Substitutions in a minibinder against endonuclease YncB

The target was endonuclease YncB, of the thermonuclease family.

Target sequence: MIDGDTIEIHGRRIRLWGIDAPESAQLCRNDDSNLYQCGRAAATALAGLLWAIKRPVQCTSVDRDQYGRTVATCQLGTPGPDIGQWLVANGHALDWPQYSKGKYENAQHGAEKANRGIWAGSFVEPWQYRACVKAGGRPAACSDDSDGRR

Starting binder sequence: SNNERTLRMYRLLGKLPPLMKKAAGDGEAVERIRRQFKKALERRDEKRMRRVYRIYKRRFMGQ

The two are predicted to dock like this:
Amino acid sequence: MIDGDTIEIHGRRIRLWGIDAPESAQLCRNDDSNLYQCGRAAATALAGLLWAIKRPVQCTSVDRDQYGRTVATCQLGTPGPDIGQWLVANGHALDWPQYSKGKYENAQHGAEKANRGIWAGSFVEPWQYRACVKAGGRPAACSDDSDGRR
Amino acid sequence: SNNERTLRMYRLLGKLPPLMKKAAGDGEAVERIRRQFKKALERRDEKRMRRVYRIYKRRFMGQ
């Protein structure tokens, strides 16, 4: 299964390093506050990029995560765009500074300032969504960002 | 700077999938757009990428 921060190459799953995308079942609010499937939107955007360019994906392994997935930085061709940076720059994922040490911070600021992707509306951070689901919450409830809003 | 150009190119690249969807019925155009974007990425040629996008945006998206 591919989501917005995981790709599959030759049957192997690769987790994109340094970013965090909405989960596949996660919802966000668009600019008119209506819910949409932002996790699916992020995955669709990544699939669309890969289809549109059709260049070899080049990954450099950095680690393995607790689920056994390879964690890597990946680029689309050599030379080519850093896929993680592209996702963040277009508002499909967040910089994850714990791991990236701010590598995608400027791309994120640009996406936020331009209201791209998830920044066009509001959302629960993916790590908060995951904690809610792990505690037994349903995707719609765990996507609810009404806390702290006016 | 090189960082600013990279981010601008990534934004142009983010506009490519909707363009390609609109162009999908014209296979020759799809391949031409893909080739030109690949070449622009390879050479970090923002001007070429922007020019290609504008030409085909006008043709397939009416602007």

All structures and outcomes here were computed predictions, and none was measured at the bench.

The first mutant combined Leu7Gln in the binder's first helix with Lys38Leu in its second, and according to the structural model, the pair greatly increased binding. The starting binder could not be placed reliably on the target. Now Gln7 hydrogen-bonded to target Gln85 and lay against Asn106 and Ala107, while Leu38 rested on target Ile53 and Arg55. Leucine plausibly suited that hydrophobic and basic pair better than lysine, though this mutant could not apportion the credit. It became the parent sequence.

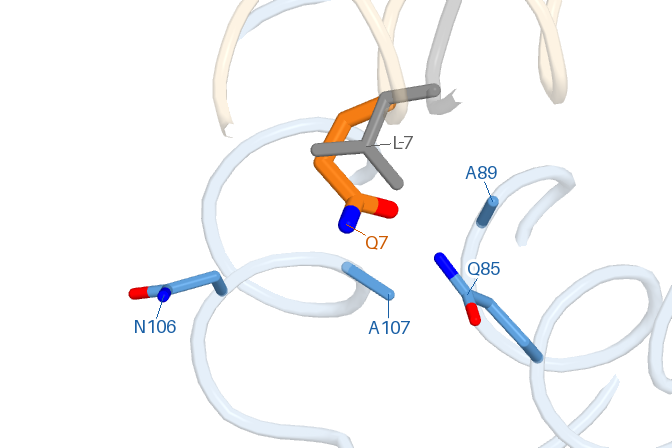
Leu7Gln beside target Gln85, Ala89, Asn106 and Ala107, with the old side chain gray, the new one orange and target residues blue. Dashes in these pictures mark polar contacts in a single prediction; the description keeps to bonds found in a majority of the models.

Per the model, Leu13Arg in the first helix probably lowered affinity sharply. Leu13 had nestled against target Pro81 and Trp86, with a backbone hydrogen bond to the latter. With arginine, no dependable binding mode emerged, presumably because a charge was costly to bury on this nonpolar surface. Leu13 stayed.

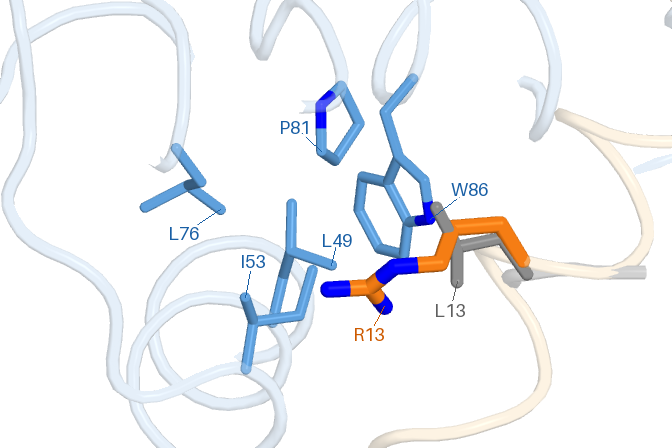
Leu13Arg overlaid on the parent pose, among target Leu49, Ile53, Leu76, Pro81 and Trp86.

Once Glu42Asp was introduced in the second helix, the predicted interaction strengthened. Glu42 had only grazed target Pro79, whereas Asp42 formed a salt bridge with target Arg55, so the shorter side chain seemed to position the same charge better. Elsewhere, binder Tyr10 reached target Ala89, Leu13 reached target Ile53, and Arg34 exchanged its Ile53 contact for a hydrogen bond to the target's Trp51 backbone. Binder Arg11 lost a backbone hydrogen bond with target Arg116. Asp42 joined the parent sequence.

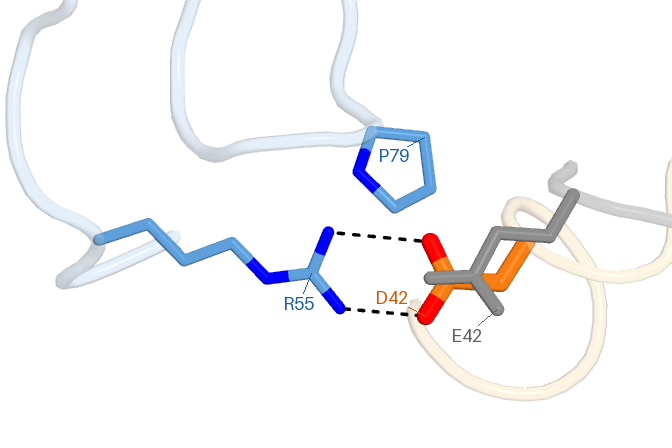
Glu42Asp with target Arg55 and Pro79.

According to the structural model, Asn3Glu left binding essentially unaffected. Both side chains leaned on target Asn106 from the start of the first helix, and the added charge found no evident partner. The parent sequence kept Asn3.

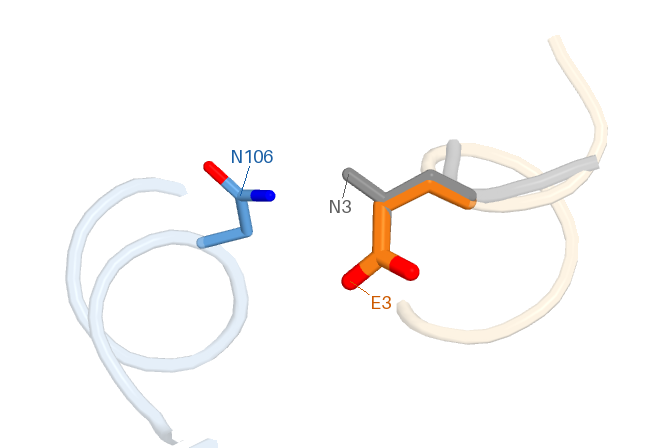
Asn3Glu beside target Asn106.

Per the model, Pro17Val probably lowered affinity. Pro17, farther along the first helix, had sat against target Gly48 and Ala52, and valine kept only Gly48. The binder also lost the hydrogen bond from Gln7 to target Gln85, and the contacts of Tyr10 with target Ala89 and Arg11 with target Gly110. Replacing the compact ring with a branched side chain may have changed how the helix was seated. The substitution was dropped.

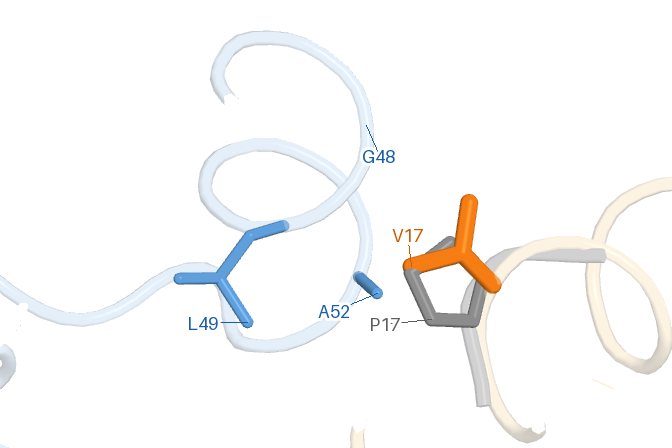
Pro17Val with target Gly48, Leu49 and Ala52.

Once Asp42Phe was introduced, the modelled interaction weakened markedly. The ring lay against target Arg55, Pro79 and Gly80, but the salt bridge was gone, as were the contacts that binder Tyr10, Leu13 and Arg34 had gained with Asp42. Broader packing on these loops was apparently a poor exchange for a well-placed charge, and Asp42 was retained.

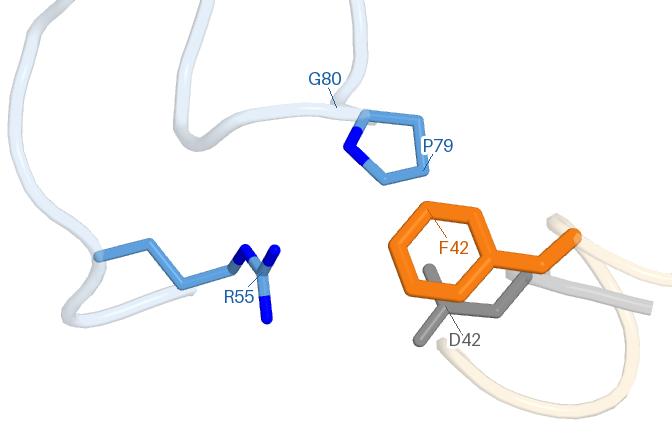
Asp42Phe with target Arg55, Pro79 and Gly80.

According to the structural model, Arg34His in the second helix greatly decreased binding. Despite the nearby positive charge of target Lys54, Arg34 had run alongside it and hydrogen-bonded to the backbone of target Trp51 and Ala52. The mutant had no convincing placement, perhaps because histidine was too short to reach those carbonyls. Arg34 remained.

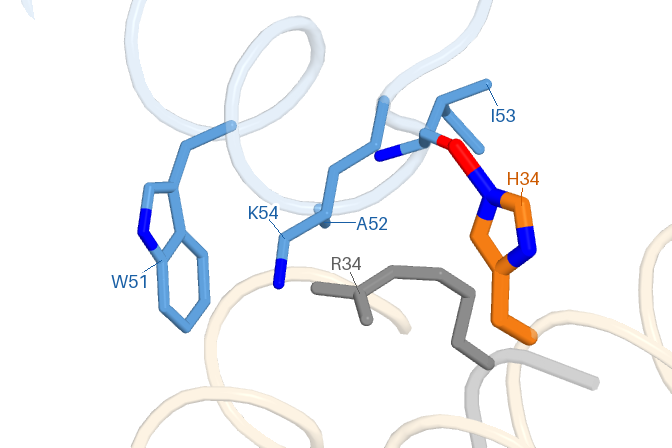
Arg34His with target Trp51, Ala52, Ile53 and Lys54.

Per the model, Gly14Tyr in the first helix probably cost a great deal of affinity. Gly14 had made only glancing contact with target Trp86, Asn90 and Arg116. Tyrosine pressed against Trp86 and the binder shifted, bringing its Tyr10, Pro17 and Val30 onto target Gly80, Leu49 and Trp51, respectively. Binder Asn3 and Gln7 left target Asn106, and Gln7 lost its bond to Gln85. The long aromatic side chain seemed not to fit the original arrangement, and it was not kept.

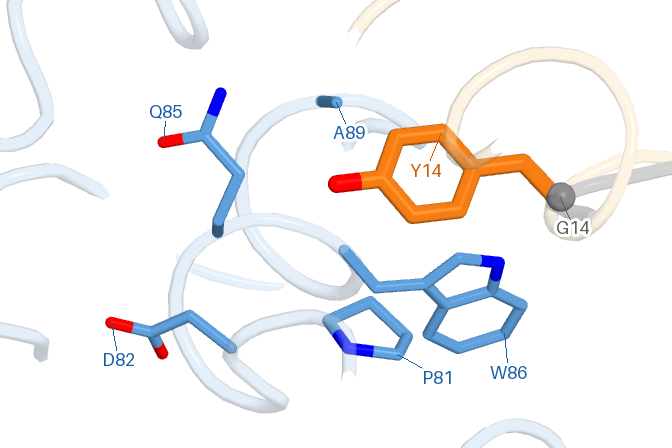
Gly14Tyr, with the old binder overlaid on the new pose, near target Pro81, Asp82, Gln85, Trp86 and Ala89.

Once Asn3Asp was introduced, the predicted interaction persisted much as before. Asp3 stayed against target Asn106 and added a hydrogen bond to it, while binder Arg11 lost touch with target Gly110. Together with Asn3Glu, this suggested a tolerant position at the rim. The parent sequence was unchanged.

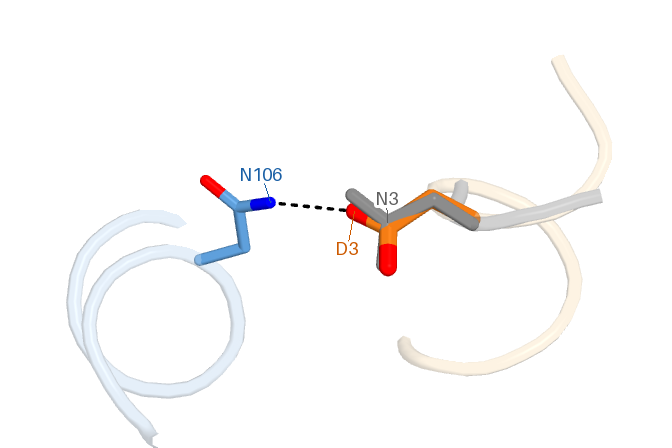
Asn3Asp beside target Asn106.

According to the structural model, the reversion Gln7Leu decreased binding. Leucine still touched target Gln85, Asn106 and Ala107 but could not hydrogen-bond to Gln85. Binder Tyr10 gained a backbone hydrogen bond with target Trp86, but Asn3 left target Asn106, and Arg11 left target Ala114 and approached the like charge of Arg116. Glutamine, which was kept, thus appeared useful in its own right, although the binder could still be placed without it in this background.

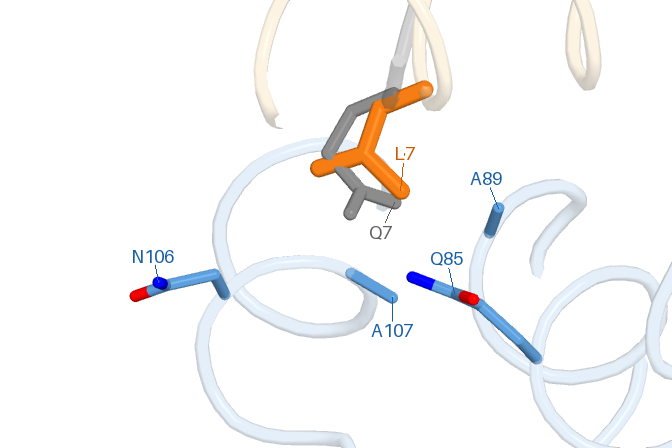
Gln7Leu with target Gln85, Ala89, Asn106 and Ala107.

Per the model, Leu38Tyr probably lowered affinity severely. Leu38 had fitted against target Ile53 and Arg55, and with tyrosine the binder's position became uncertain. The space may have suited an aliphatic side chain better than a longer, rigid ring. Leu38 was retained.

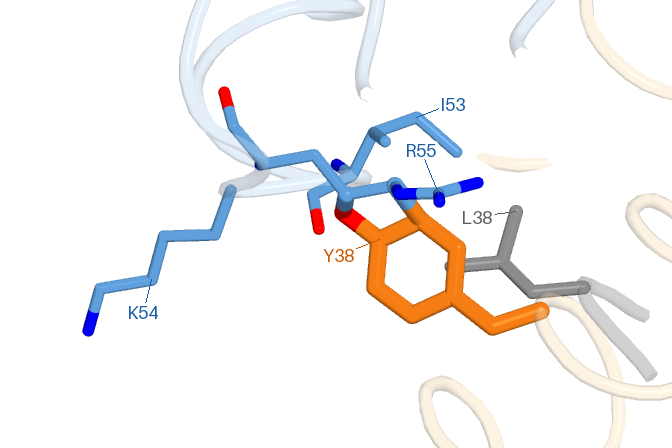
Leu38Tyr with target Ile53, Lys54 and Arg55.

Once Pro17Val and Leu41Phe were introduced together, the computed interaction stayed about the same. Val17 again lost target Ala52, with the same losses at binder Gln7, Tyr10 and Arg11 as before. In the second helix, Phe41 rested on target Pro81 as leucine had, and binder Asp42 gained contact with target Pro79. Since Pro17Val alone had been harmful, the larger Phe41 may have compensated, but it was never tried alone. Neither substitution was carried forward.

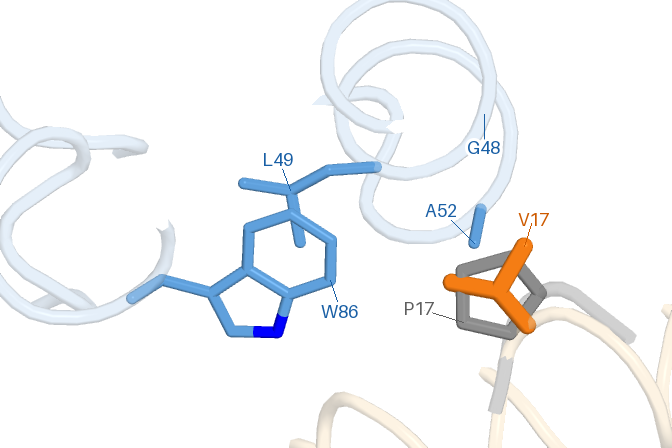
Pro17Val with target Gly48, Leu49, Ala52 and Trp86.

According to the structural model, Tyr10Arg in the first helix greatly decreased binding. Tyr10 had been lodged among target Pro81, Gln85, Trp86 and Ala89, hydrogen-bonding to the Asp82 backbone and, through its own backbone, to Asn90. Arginine gave no well-defined complex, likely because a flexible, charged chain could not fill that site as the ring did. Tyr10 stayed.

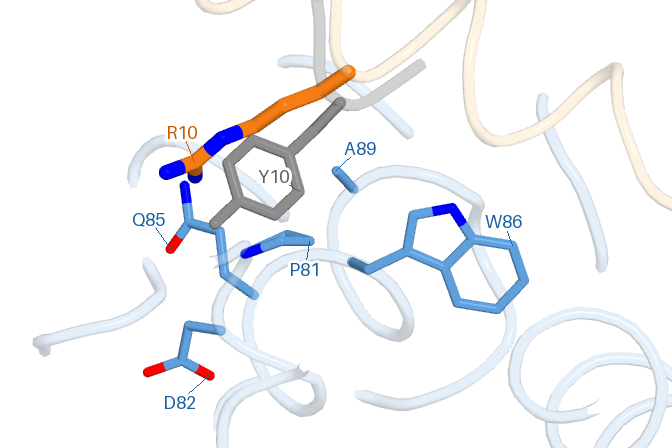
Tyr10Arg among target Pro81, Asp82, Gln85, Trp86 and Ala89.

Per the model, Arg11Val together with Leu16Tyr, both in the first helix, probably lowered affinity steeply. Arg11 had stretched across target Gly110, Ala114 and Arg116, and Leu16 had covered target Ala52. The mutant could not be positioned with confidence. Lost reach at position 11 or added bulk at 16 could have been responsible, and the two were not separated. Both were discarded.

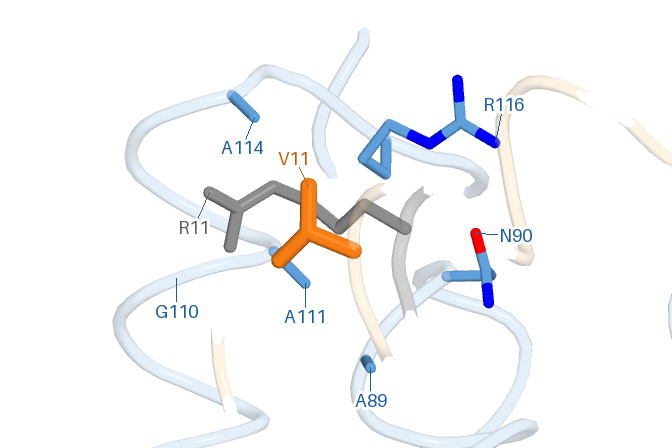
Arg11Val overlaid on the parent pose, near target Ala89, Asn90, Gly110, Ala111, Ala114 and Arg116.

Once Gly14Ser was introduced, the predicted interaction was little altered. Ser14 touched target Trp86 and hydrogen-bonded to Asn90 and Arg116, and binder Tyr10 gained a backbone bond with Trp86. However, binder Gln7 traded its bond to target Gln85 for one to the Asn106 backbone, and both Asn3 and Gln7 lost their packing against Asn106. Gains and losses seemed to cancel, and the parent sequence kept glycine.

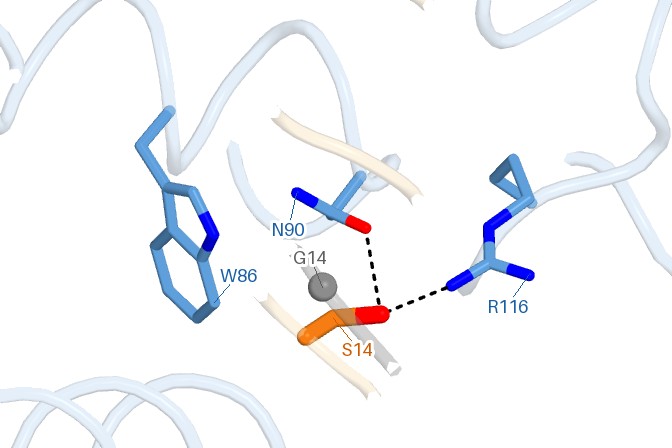
Gly14Ser with target Trp86, Asn90 and Arg116.

According to the structural model, Gly14His left binding roughly unaffected. His14 lay against target Trp86 and Asn90 and hydrogen-bonded to His92. Binder Asn3, Gln7 and Tyr10 rearranged as they had with serine, and Arg11 neared the like charge of target Arg116. The site could therefore take a ring, so tyrosine's trouble may have been its greater length or its lack of a polar partner. Histidine was not adopted.

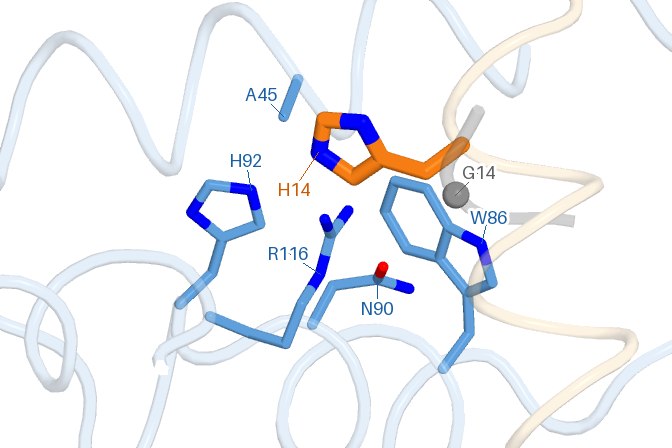
Gly14His with target Ala45, Trp86, Asn90, His92 and Arg116.

Per the model, Tyr10Glu probably lowered affinity by a wide margin. Glu10 touched and hydrogen-bonded to target Gln85 and made a backbone bond with Trp86, but the ring's packing against Pro81, Trp86 and Ala89 was gone, as were the bonds to Asp82 and Asn90. Binder Asn3 and Gln7 also lost contacts, and Arg11 drew close to target Arg116. New polar contacts apparently could not replace a buried aromatic surface, and the mutant was set aside.

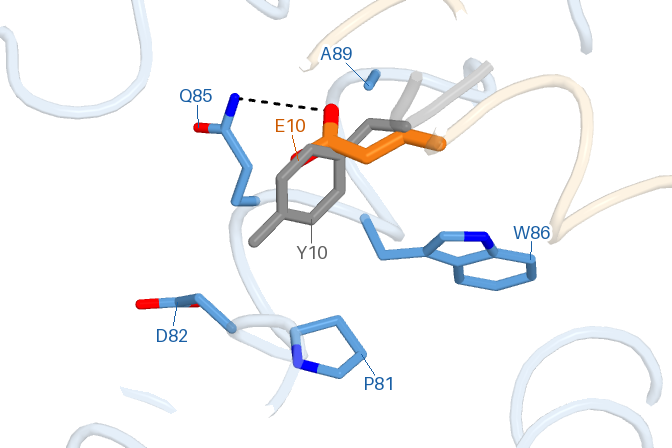
Tyr10Glu among target Pro81, Asp82, Gln85, Trp86 and Ala89.

Once Tyr10Lys was introduced, the predicted interaction weakened drastically, leaving no reliable binding mode. Lysine presumably lacked the flat face that tyrosine had offered target Pro81 and Trp86. With either charge faring badly here, loss of the ring and burial of a charge were the likely common causes. Tyr10 was retained.

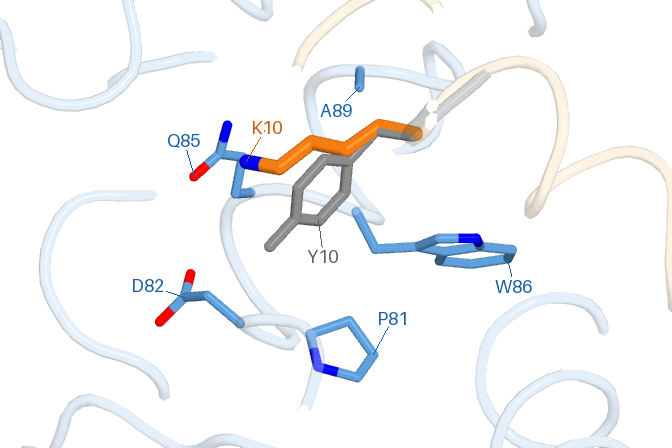
Tyr10Lys overlaid on the parent pose, among target Pro81, Asp82, Gln85, Trp86 and Ala89.

The best design overall carried Leu7Gln, Lys38Leu and Glu42Asp. It had a confidently modelled interface and was predicted to bind far better than the starting binder.

Final binder sequence: SNNERTQRMYRLLGKLPPLMKKAAGDGEAVERIRRQFLKALDRRDEKRMRRVYRIYKRRFMGQ

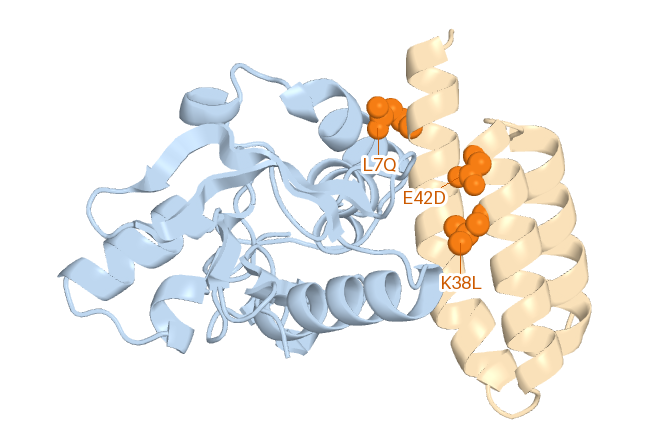
The whole final complex, with the target pale blue, the binder pale orange and the side chains that differ from the start as orange spheres.

Against this target, the predictions favored a hydrophobic center on the binder's first helix: tyrosine at position 10, among target Pro81, Gln85, Trp86 and Ala89, and leucine at 13, against target Leu49, Ile53, Pro81 and Trp86. On one side they preferred a hydrogen-bonding glutamine at 7, facing target Gln85. On the other they preferred a compact proline at 17, which with binder Leu16, Met20 and Lys21 covered target Gly48, Trp51 and Ala52. On the second helix, they favored arginine at 34 to reach the target's Trp51 and Ala52 backbone, leucine at 38 against target Ile53, and a short acidic side chain at 42 to pair with target Arg55.

Binder position 3 tolerated either acid, and 14 accepted glycine, serine or histidine, though new hydrogen bonds at these sites brought no clear predicted gain. The predictions argued against charged residues at 10, arginine at 13, tyrosine at 14 or 38, histidine at 34, phenylalanine at 42, valine at 17 on its own, and the combination of valine at 11 with tyrosine at 16.